The target is a YopX protein domain-containing protein from Paenibacillus; the sequence shown may be only one domain of it.

Target sequence: MRGYRFRGKRLDNGEWVFGFGAFIWEDDGVKRAEIYSTCGVYDVDPETVGQYTGKKDEEKNEIFDGDKLYAPGNLDADLQYVGTVEWDDNDNRWEVASFHGRFEYIPDGCVVHGNRWDNPDLLGSEKV

Starting nanobody, numbered sequentially along the chain: EVQLVESGGGLVQAGGSLRLSCVASGITSGNDIMAWYRQPPGNERDWVATILGEEIGYADSVKGRFTVSRDNAKNTLYLQMNSLEPEDTATYYCWDVPYRIWGQGTLVTVSS

This is the structural model for those sequences.
Amino acid sequence: MRGYRFRGKRLDNGEWVFGFGAFIWEDDGVKRAEIYSTCGVYDVDPETVGQYTGKKDEEKNEIFDGDKLYAPGNLDADLQYVGTVEWDDNDNRWEVASFHGRFEYIPDGCVVHGNRWDNPDLLGSEKV
Amino acid sequence: EVQLVESGGGLVQAGGSLRLSCVASGITSGNDIMAWYRQPPGNERDWVATILGEEIGYADSVKGRFTVSRDNAKNTLYLQMNSLEPEDTATYYCWDVPYRIWGQGTLVTVSS
């Protein structure tokens, strides 16, 4: 079965669409993007196009480029921000990075709790 | 009340080893994301390593030479530093991410 491999925010309604293909191009210096799904082809914001990392979180949700990852802290009731999923072009790998460090892989034990486009301020006062 | 206390710093020859400790008091830090930073003389603090459970991320400059570990029974984070270079000279700090606290630091001086 072919799973979802790409996502983007639809230009017409702002909703996420998931598909098996993505096409990004420039038209007179303006970036444009489409997501190809079994239900159709959707125009999306090119800045939001992200790839499935191939890894699921502890709740079996697919982890995509730009997702924000959290893990239980003390007493399991508190979630702590681990980092945001990014592709590292220099070393061709998924990384999870924040202001307090980075992992050169997607750590185990995390859950997706937002993404960089829907939740730009989810981190609170994270500066050190 | 809530404190991190680093220790184990000192003077060491290039190529030598040191083990730093960071003891947490007033908190239970076992599941917290914790990090080691260092501040070379006259420079900004640089990230060294971060630990979450058994997952560890290292800065490129220390990878392969430094190892982080944690002893939850002692509420202590460790930094084993091997193959030390003069460029590793710095005050080393531990950081508890959820509590947003630093220790006072421990000075490591590596002579050539």

Every structure and every effect on binding described here comes from a prediction model scoring the modelled interface, not from a laboratory measurement.

## Step 1: Ser29 and Gly57

The mutations are Ser29→His in the binder's CDR1 and Gly57→Phe in its CDR2. Together they rank far worse than the starting design, which remains the working design. Before the change, Ser29 only grazes the target's Asn74, and Gly57 lies lightly against the target's Arg102 and Phe103. With both rings in place, the model finds no placement it trusts, so there are no new contacts to read. A likely reason is size: two bulky side chains enter places where the binder had very small ones. The pair cannot tell us which does more harm.

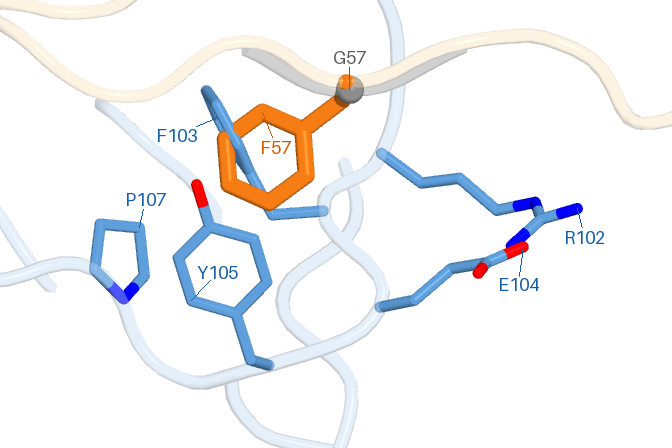
Gly57→Phe laid onto the earlier design's pose, with the old side chain in gray, the new one in orange and target residues, including Arg102 and Phe103, in blue. Throughout, dashed lines are the polar contacts of just the one model drawn; the text goes by what most predictions agree on, which may be fewer bonds.

## Step 2: Ser29 and Ile33

Here CDR1 takes both mutations, Ser29→Thr and Ile33→Val. The pair is a poorer predicted binder than the working design and is set aside. Ile33 matters at the modelled interface: its backbone hydrogen-bonds to the target's Gln80, while its side chain rests against Gln80, Val82 and His100. Valine is also greasy but slightly smaller, so it may fill that patch less well. That is only an inference, because the new pose is uncertain and Ser29 changes at the same time.

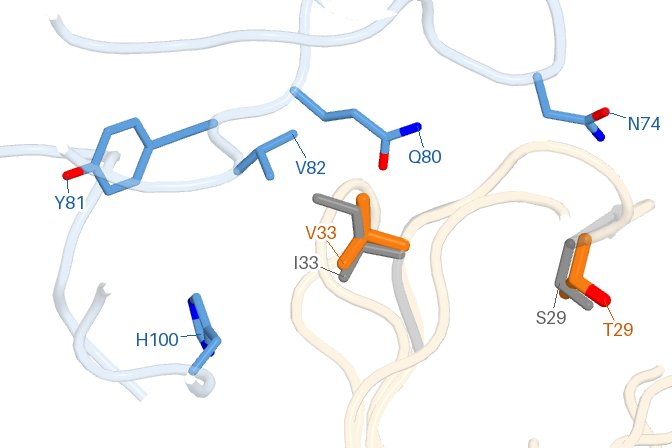
Ile33→Val and Ser29→Thr, shown with target residues including Asn74, Gln80, Val82 and His100.

## Step 3: Ile56 and Pro98

Ile56→Gly in CDR2 is paired with Pro98→Phe in CDR3. Predicted affinity is far lower, and the working design does not change. Ile56 had offered a backbone hydrogen bond to the target's Tyr105, and Pro98 had sat against Gln80. Neither contact can be traced afterwards, since the model no longer settles on a pose. Glycine makes a chain more flexible, which may loosen the stretch that holds the Tyr105 bond, but the bulkier Phe98 could be equally to blame.

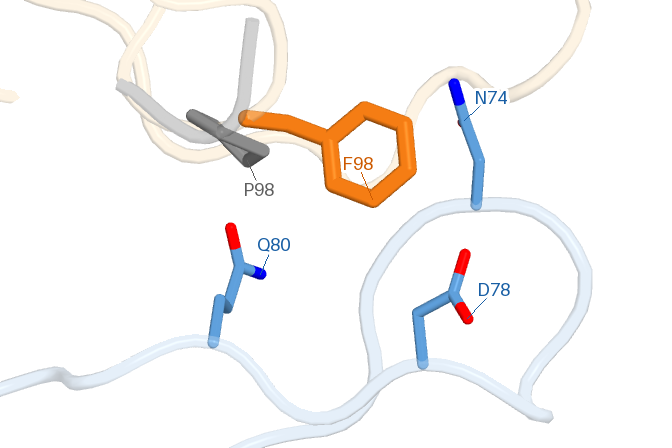
Pro98→Phe laid onto the earlier design's pose, near the target's Asn74, Asp78 and Gln80.

## Step 4: Gly57 and Arg100

This step combines Gly57→Arg in CDR2 with Arg100→Lys in CDR3. The modelled interaction gets far weaker, so both mutations are dropped. Gly57 sits beside the target's Arg102, and a second arginine there would bring like charges together, a plausible source of trouble. Arg100 had formed a salt bridge with the target's Glu126. Lysine keeps the positive charge, yet no reliable pose shows whether it keeps the bridge.

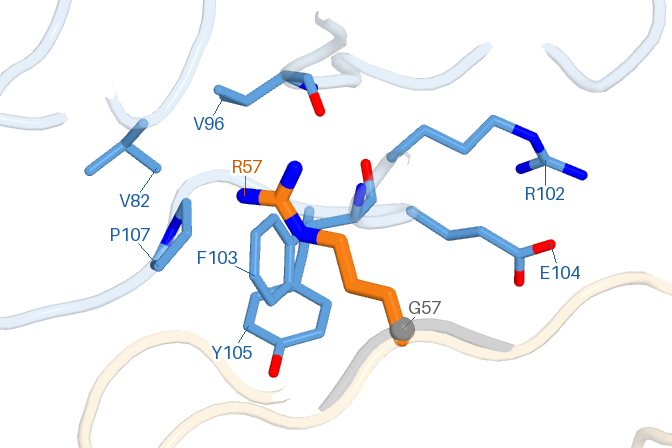
Gly57→Arg laid onto the earlier design's pose, with target residues including Arg102, Phe103 and Glu104.

## Step 5: Asn31 and Glu55

The mutations are Asn31→Ser in CDR1 and Glu55→Asn in CDR2. The result ranks far better, and both are carried forward into a new working design. Glu55 had touched the target's Phe103, Tyr105 and Pro107 and hydrogen-bonded to Tyr105, but its negative charge lay close to Asp108. Asn55 keeps the same three neighbors, and its side chain now hydrogen-bonds to the backbone of Asp108. Removing the clash of like charges probably helps.

Position 31 looks less favorable on its own: Asn31 had rested on Gly73 and made a backbone hydrogen bond to Gln80, whereas Ser31 merely brushes Asn74. Ile33 also loses its contacts with Gln80 and Val82. Elsewhere, Tyr37 gains contact with the target's Val128, Lys63 with Glu104 and Tyr99 with Asn74.

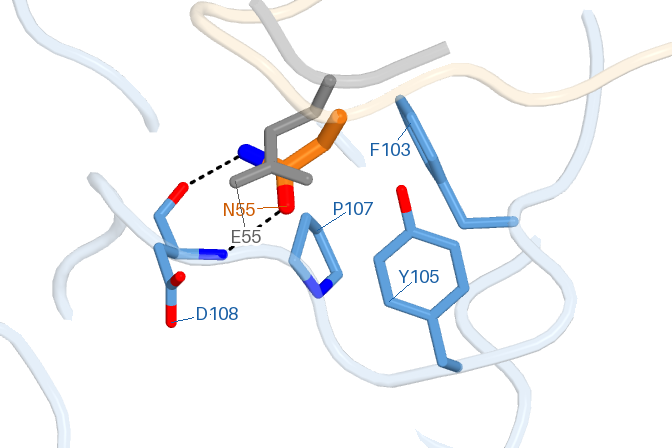
Glu55→Asn beside the target's Phe103, Tyr105, Pro107 and Asp108.

## Step 6: Gly57 and Tyr99

Next come Gly57→Ser in CDR2 and Tyr99→Ser in CDR3. The combination ranks far worse than the working design and goes no further. Ser57 actually gains something, a side-chain hydrogen bond to the backbone of the target's Arg102 and contact with Phe103. Ser99, however, has no steady contact, whereas Tyr99 had covered Asn74, and Lys63 no longer rests on Glu104. Losing the broad tyrosine ring may cost more than the small serine at 57 brings in.

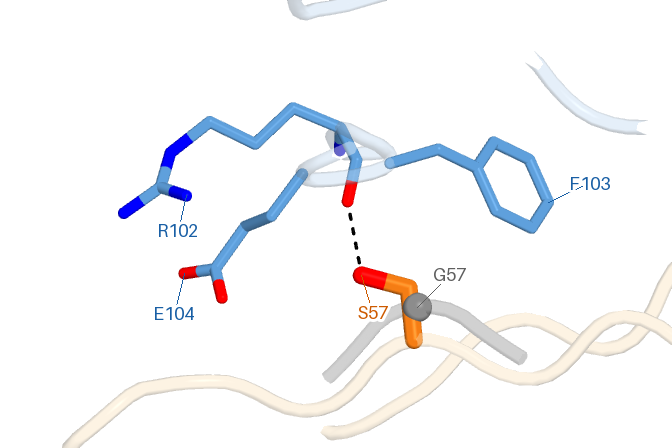
Gly57→Ser near the target's Arg102, Phe103 and Glu104.

## Step 7: Ile56 and Tyr58

Both mutations fall in CDR2: Ile56→Val and Tyr58→Arg. Together they are expected to hurt binding, and the working design stands. Val56 preserves the backbone hydrogen bond to the target's Tyr105, and Leu52 even picks up contact with Phe103. Residue 58 is only lightly in touch with the target's Arg102 before and after. Placing a positive arginine near another one is a reasonable suspect, though the contacts alone do not prove it.

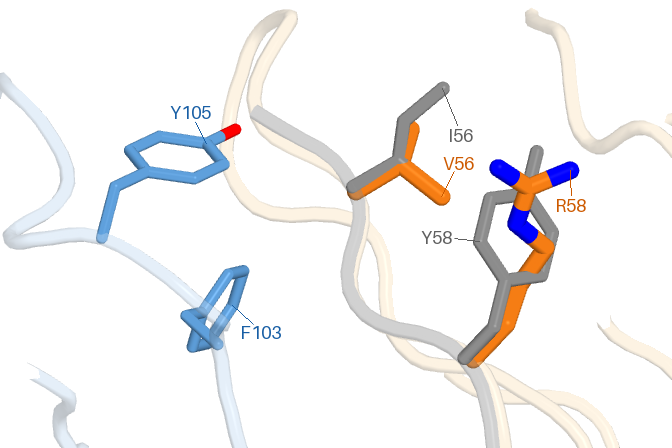
Ile56→Val and Tyr58→Arg, with the target's Phe103 and Tyr105.

## Step 8: Leu52 and Arg100

Leu52→Arg in CDR2 is tried with Arg100→His in CDR3. Predicted affinity falls far below that of the working design, which is kept. Leu52 nestles against the target's Ala71, Val82 and Pro107, a largely nonpolar patch that offers little to a charged side chain. Arg100 again has a salt bridge with Glu126 to lose, and histidine is a less dependable carrier of positive charge. The model gives no trustworthy pose, so the two effects stay tangled.

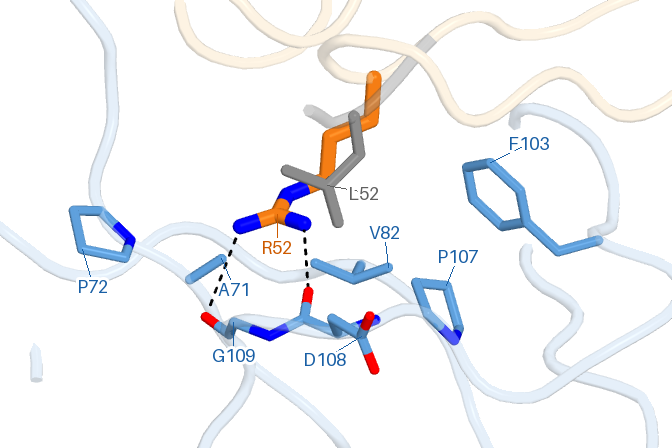
Leu52→Arg among target residues including Ala71, Val82, Pro107 and Asp108.

## Step 9: Asn55 and Pro98

The mutations are Asn55→Leu in CDR2 and Pro98→Tyr in CDR3. This version is a far poorer predicted binder, and neither mutation is kept. Asn55 touches the target's Phe103, Tyr105 and Pro107 while its side chain hydrogen-bonds to the backbone of Asp108. Leucine could still offer a greasy surface, but its side chain cannot make that hydrogen bond. Pro98, which had lain against Gln80, is replaced by a much larger residue, so it may share the blame.

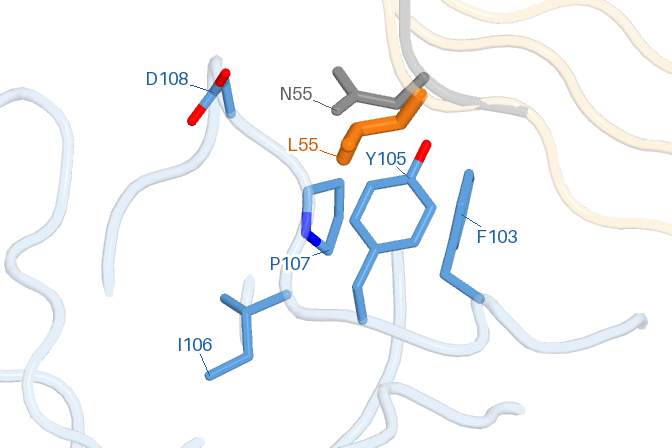
Asn55→Leu laid onto the earlier design's pose, near target residues including Phe103, Tyr105, Pro107 and Asp108.

## Step 10: Gly30 and Ser31

Two neighbors in CDR1 change, Gly30→Asn and Ser31→Met. The modelled interaction becomes far weaker, leaving the working design as it was. Both original residues lightly touch the target's Asn74; neither replacement holds a steady contact. The whole pose moves, and Tyr37 loses Val128, Trp47 loses His100 and Leu52 loses Pro107. Extra bulk in this part of the loop may push the binder out of register, but the contacts do not show which residue starts the shift.

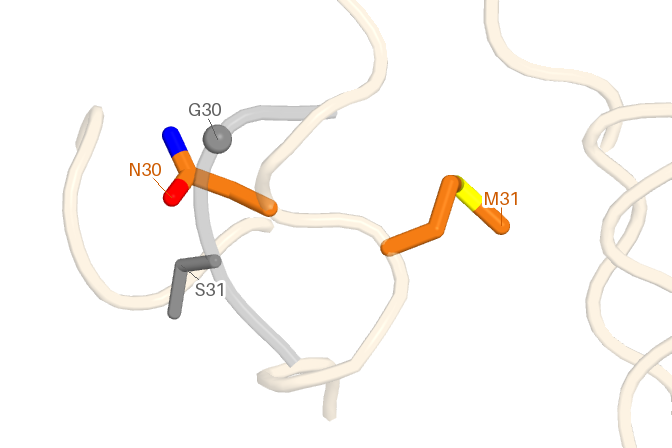
Ser31→Met and Gly30→Asn, with the old binder laid onto the new pose; no target residue is close enough to be drawn.

## Step 11: Ser31 and Asn55

Ser31→Thr in CDR1 accompanies Asn55→Lys in CDR2. The pair ranks far worse, and the working design retains Ser31 and Asn55. A positive lysine near the target's Asp108 might sound attractive, yet the model cannot place the binder with confidence. What is at stake is Asn55's side-chain hydrogen bond to the Asp108 backbone and its contacts with Phe103, Tyr105 and Pro107. The available contacts do not explain the size of the drop.

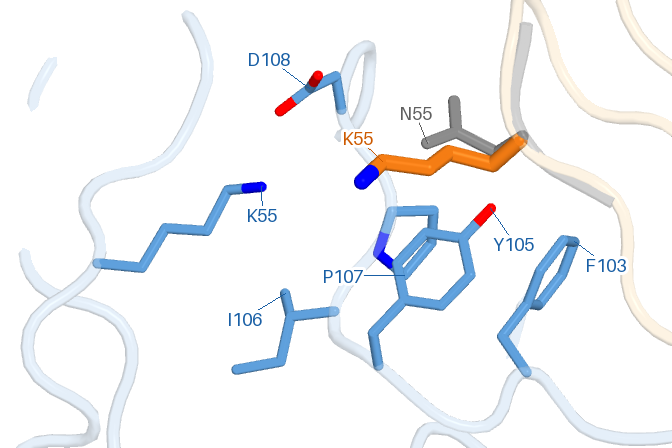
Asn55→Lys laid onto the earlier design's pose, near target residues including Phe103, Tyr105, Pro107 and Asp108.

## Step 12: Ala35 and Trp95

The mutations are Ala35→Val in CDR1 and Trp95→Phe in CDR3. They make a better predicted binder, and both join the working design. Ala35 had no steady contact, while Val35 just reaches the target's His100. Trp95 had covered Val128; Phe95 covers both Val128 and His100. A smaller aromatic ring beside a slightly larger aliphatic side chain may simply fit this nonpolar corner better. Leu52 also gains Phe103, and Pro98 gains Gly73.

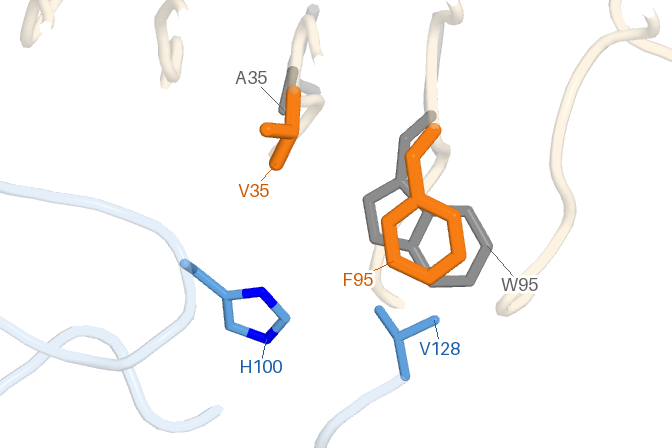
Trp95→Phe and Ala35→Val beside the target's His100 and Val128.

## Step 13: Gly57 and Arg100

Gly57→Ser in CDR2 now meets Arg100→Ser in CDR3. The double mutant ranks worse, so the working design carries on without it. As before, Ser57 hydrogen-bonds through its side chain to the backbone of the target's Arg102 and touches Phe103. Arg100, by now only skimming Gln80, gives way to a serine with no steady contact. Trp47 loses Arg102 and Leu52 loses Phe103, losses that may outweigh the new hydrogen bond.

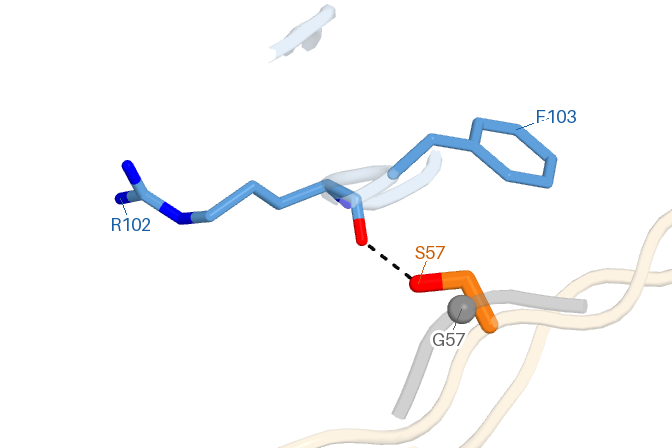
Gly57→Ser near the target's Arg102 and Phe103.

## Step 14: Ser31 and Gly57

This time the mutations are Ser31→Glu in CDR1 and Gly57→Leu in CDR2. Predicted affinity is far lower, and both are discarded. In the working design, Ser31 hydrogen-bonds to the target's Asn74, and Gly57 lies lightly against Arg102 and Phe103. No reliable pose replaces that arrangement. Leucine's bulk at 57 is a plausible problem, but the larger, charged Glu31 could also contribute.

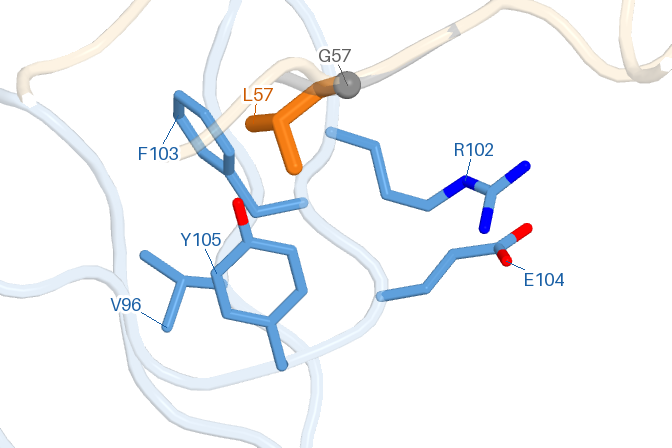
Gly57→Leu laid onto the earlier design's pose, with target residues including Arg102, Phe103 and Tyr105.

## Step 15: Phe95 and Tyr99

Two CDR3 aromatics change, Phe95→Tyr and Tyr99→Phe. The outcome is about level with the working design, which is therefore retained. Tyr95 loosens its hold, only skimming the target's His100 and Glu126 where Phe95 had covered His100 and Val128. Phe99 still rests on Asn74, so the ring seems to matter more there than tyrosine's hydroxyl. Small opposing effects could be canceling out.

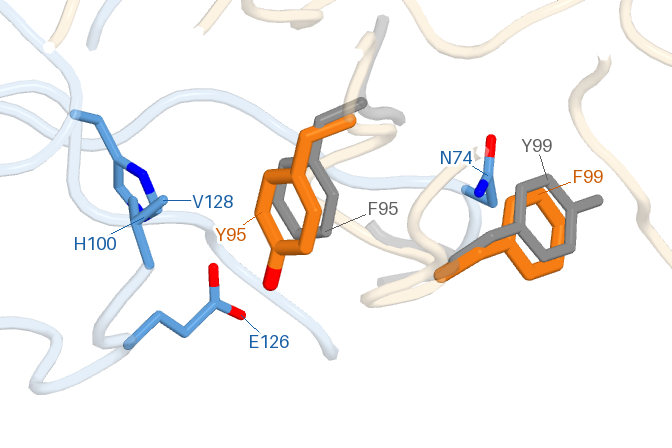
Phe95→Tyr and Tyr99→Phe, near the target's Asn74, His100, Glu126 and Val128.

## Step 16: Ser29 and Asp32

CDR1 receives Ser29→Leu and Asp32→Asn. The modelled interaction gets stronger, and both mutations enter the working design. Neither original residue had a steady contact. Now the backbone of Leu29 hydrogen-bonds to the target's Asn74, while Asn32 rests on Asn74 and hydrogen-bonds to it, including its backbone. Swapping a charged acid for a neutral amide plausibly suits this polar neighbor.

The surrounding loop joins in: Thr28 gains a backbone hydrogen bond to Asn74, and Ser31 gains one to Gln80 plus contact with Gly73. In exchange, Ser31 gives up its earlier hydrogen bond to Asn74, and Leu52 loses Phe103 and Pro107.

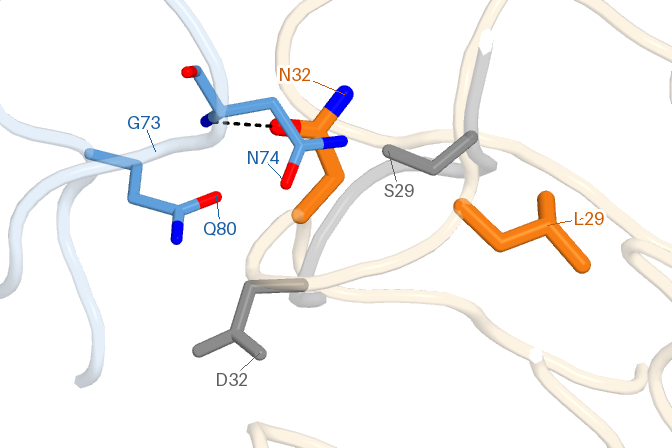
Asp32→Asn and Ser29→Leu, with the old binder laid onto the new pose, near the target's Gly73, Asn74 and Gln80.

The last working design is also the best overall, ranking far better than the start: EVQLVESGGGLVQAGGSLRLSCVASGITLGSNIMVWYRQPPGNERDWVATILGENIGYADSVKGRFTVSRDNAKNTLYLQMNSLEPEDTATYYCFDVPYRIWGQGTLVTVSS

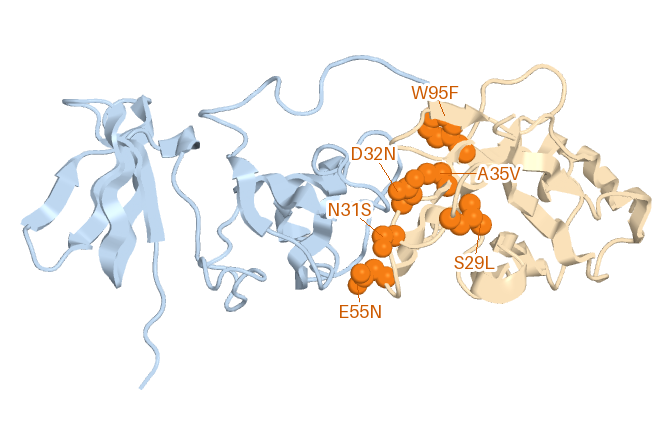
The whole final complex, with the target in pale blue, the binder in pale orange and the side chains that differ from the start as orange spheres.

## What this target wants from a binder

The predictions favor a CDR1 that lines up along the target's Gly73, Asn74 and Gln80. Asn32 supplies a neutral polar side chain, and residues 28, 29, 31 and 33 contribute backbone hydrogen bonds. In CDR2, position 55 favors asparagine, which reaches the Asp108 backbone without adding a negative charge; glutamate, leucine and lysine all belong to lower-ranked versions. Leu52 suits the nonpolar surface of Ala71 and Val82, where arginine fares badly in company.

An aromatic at 95, near His100 and Val128, and another at 99 look sensible. Asp60 and Lys63 form salt bridges with the target's Arg102 and Glu104, so keeping them is prudent, though neither was varied.

Gly57 is best left alone: phenylalanine, arginine, leucine and serine all lose there, even when serine gains contacts. Large replacements for Pro98 also look risky. Since every step changes two residues, these remain cautious readings of computed results, not proven rules for single positions.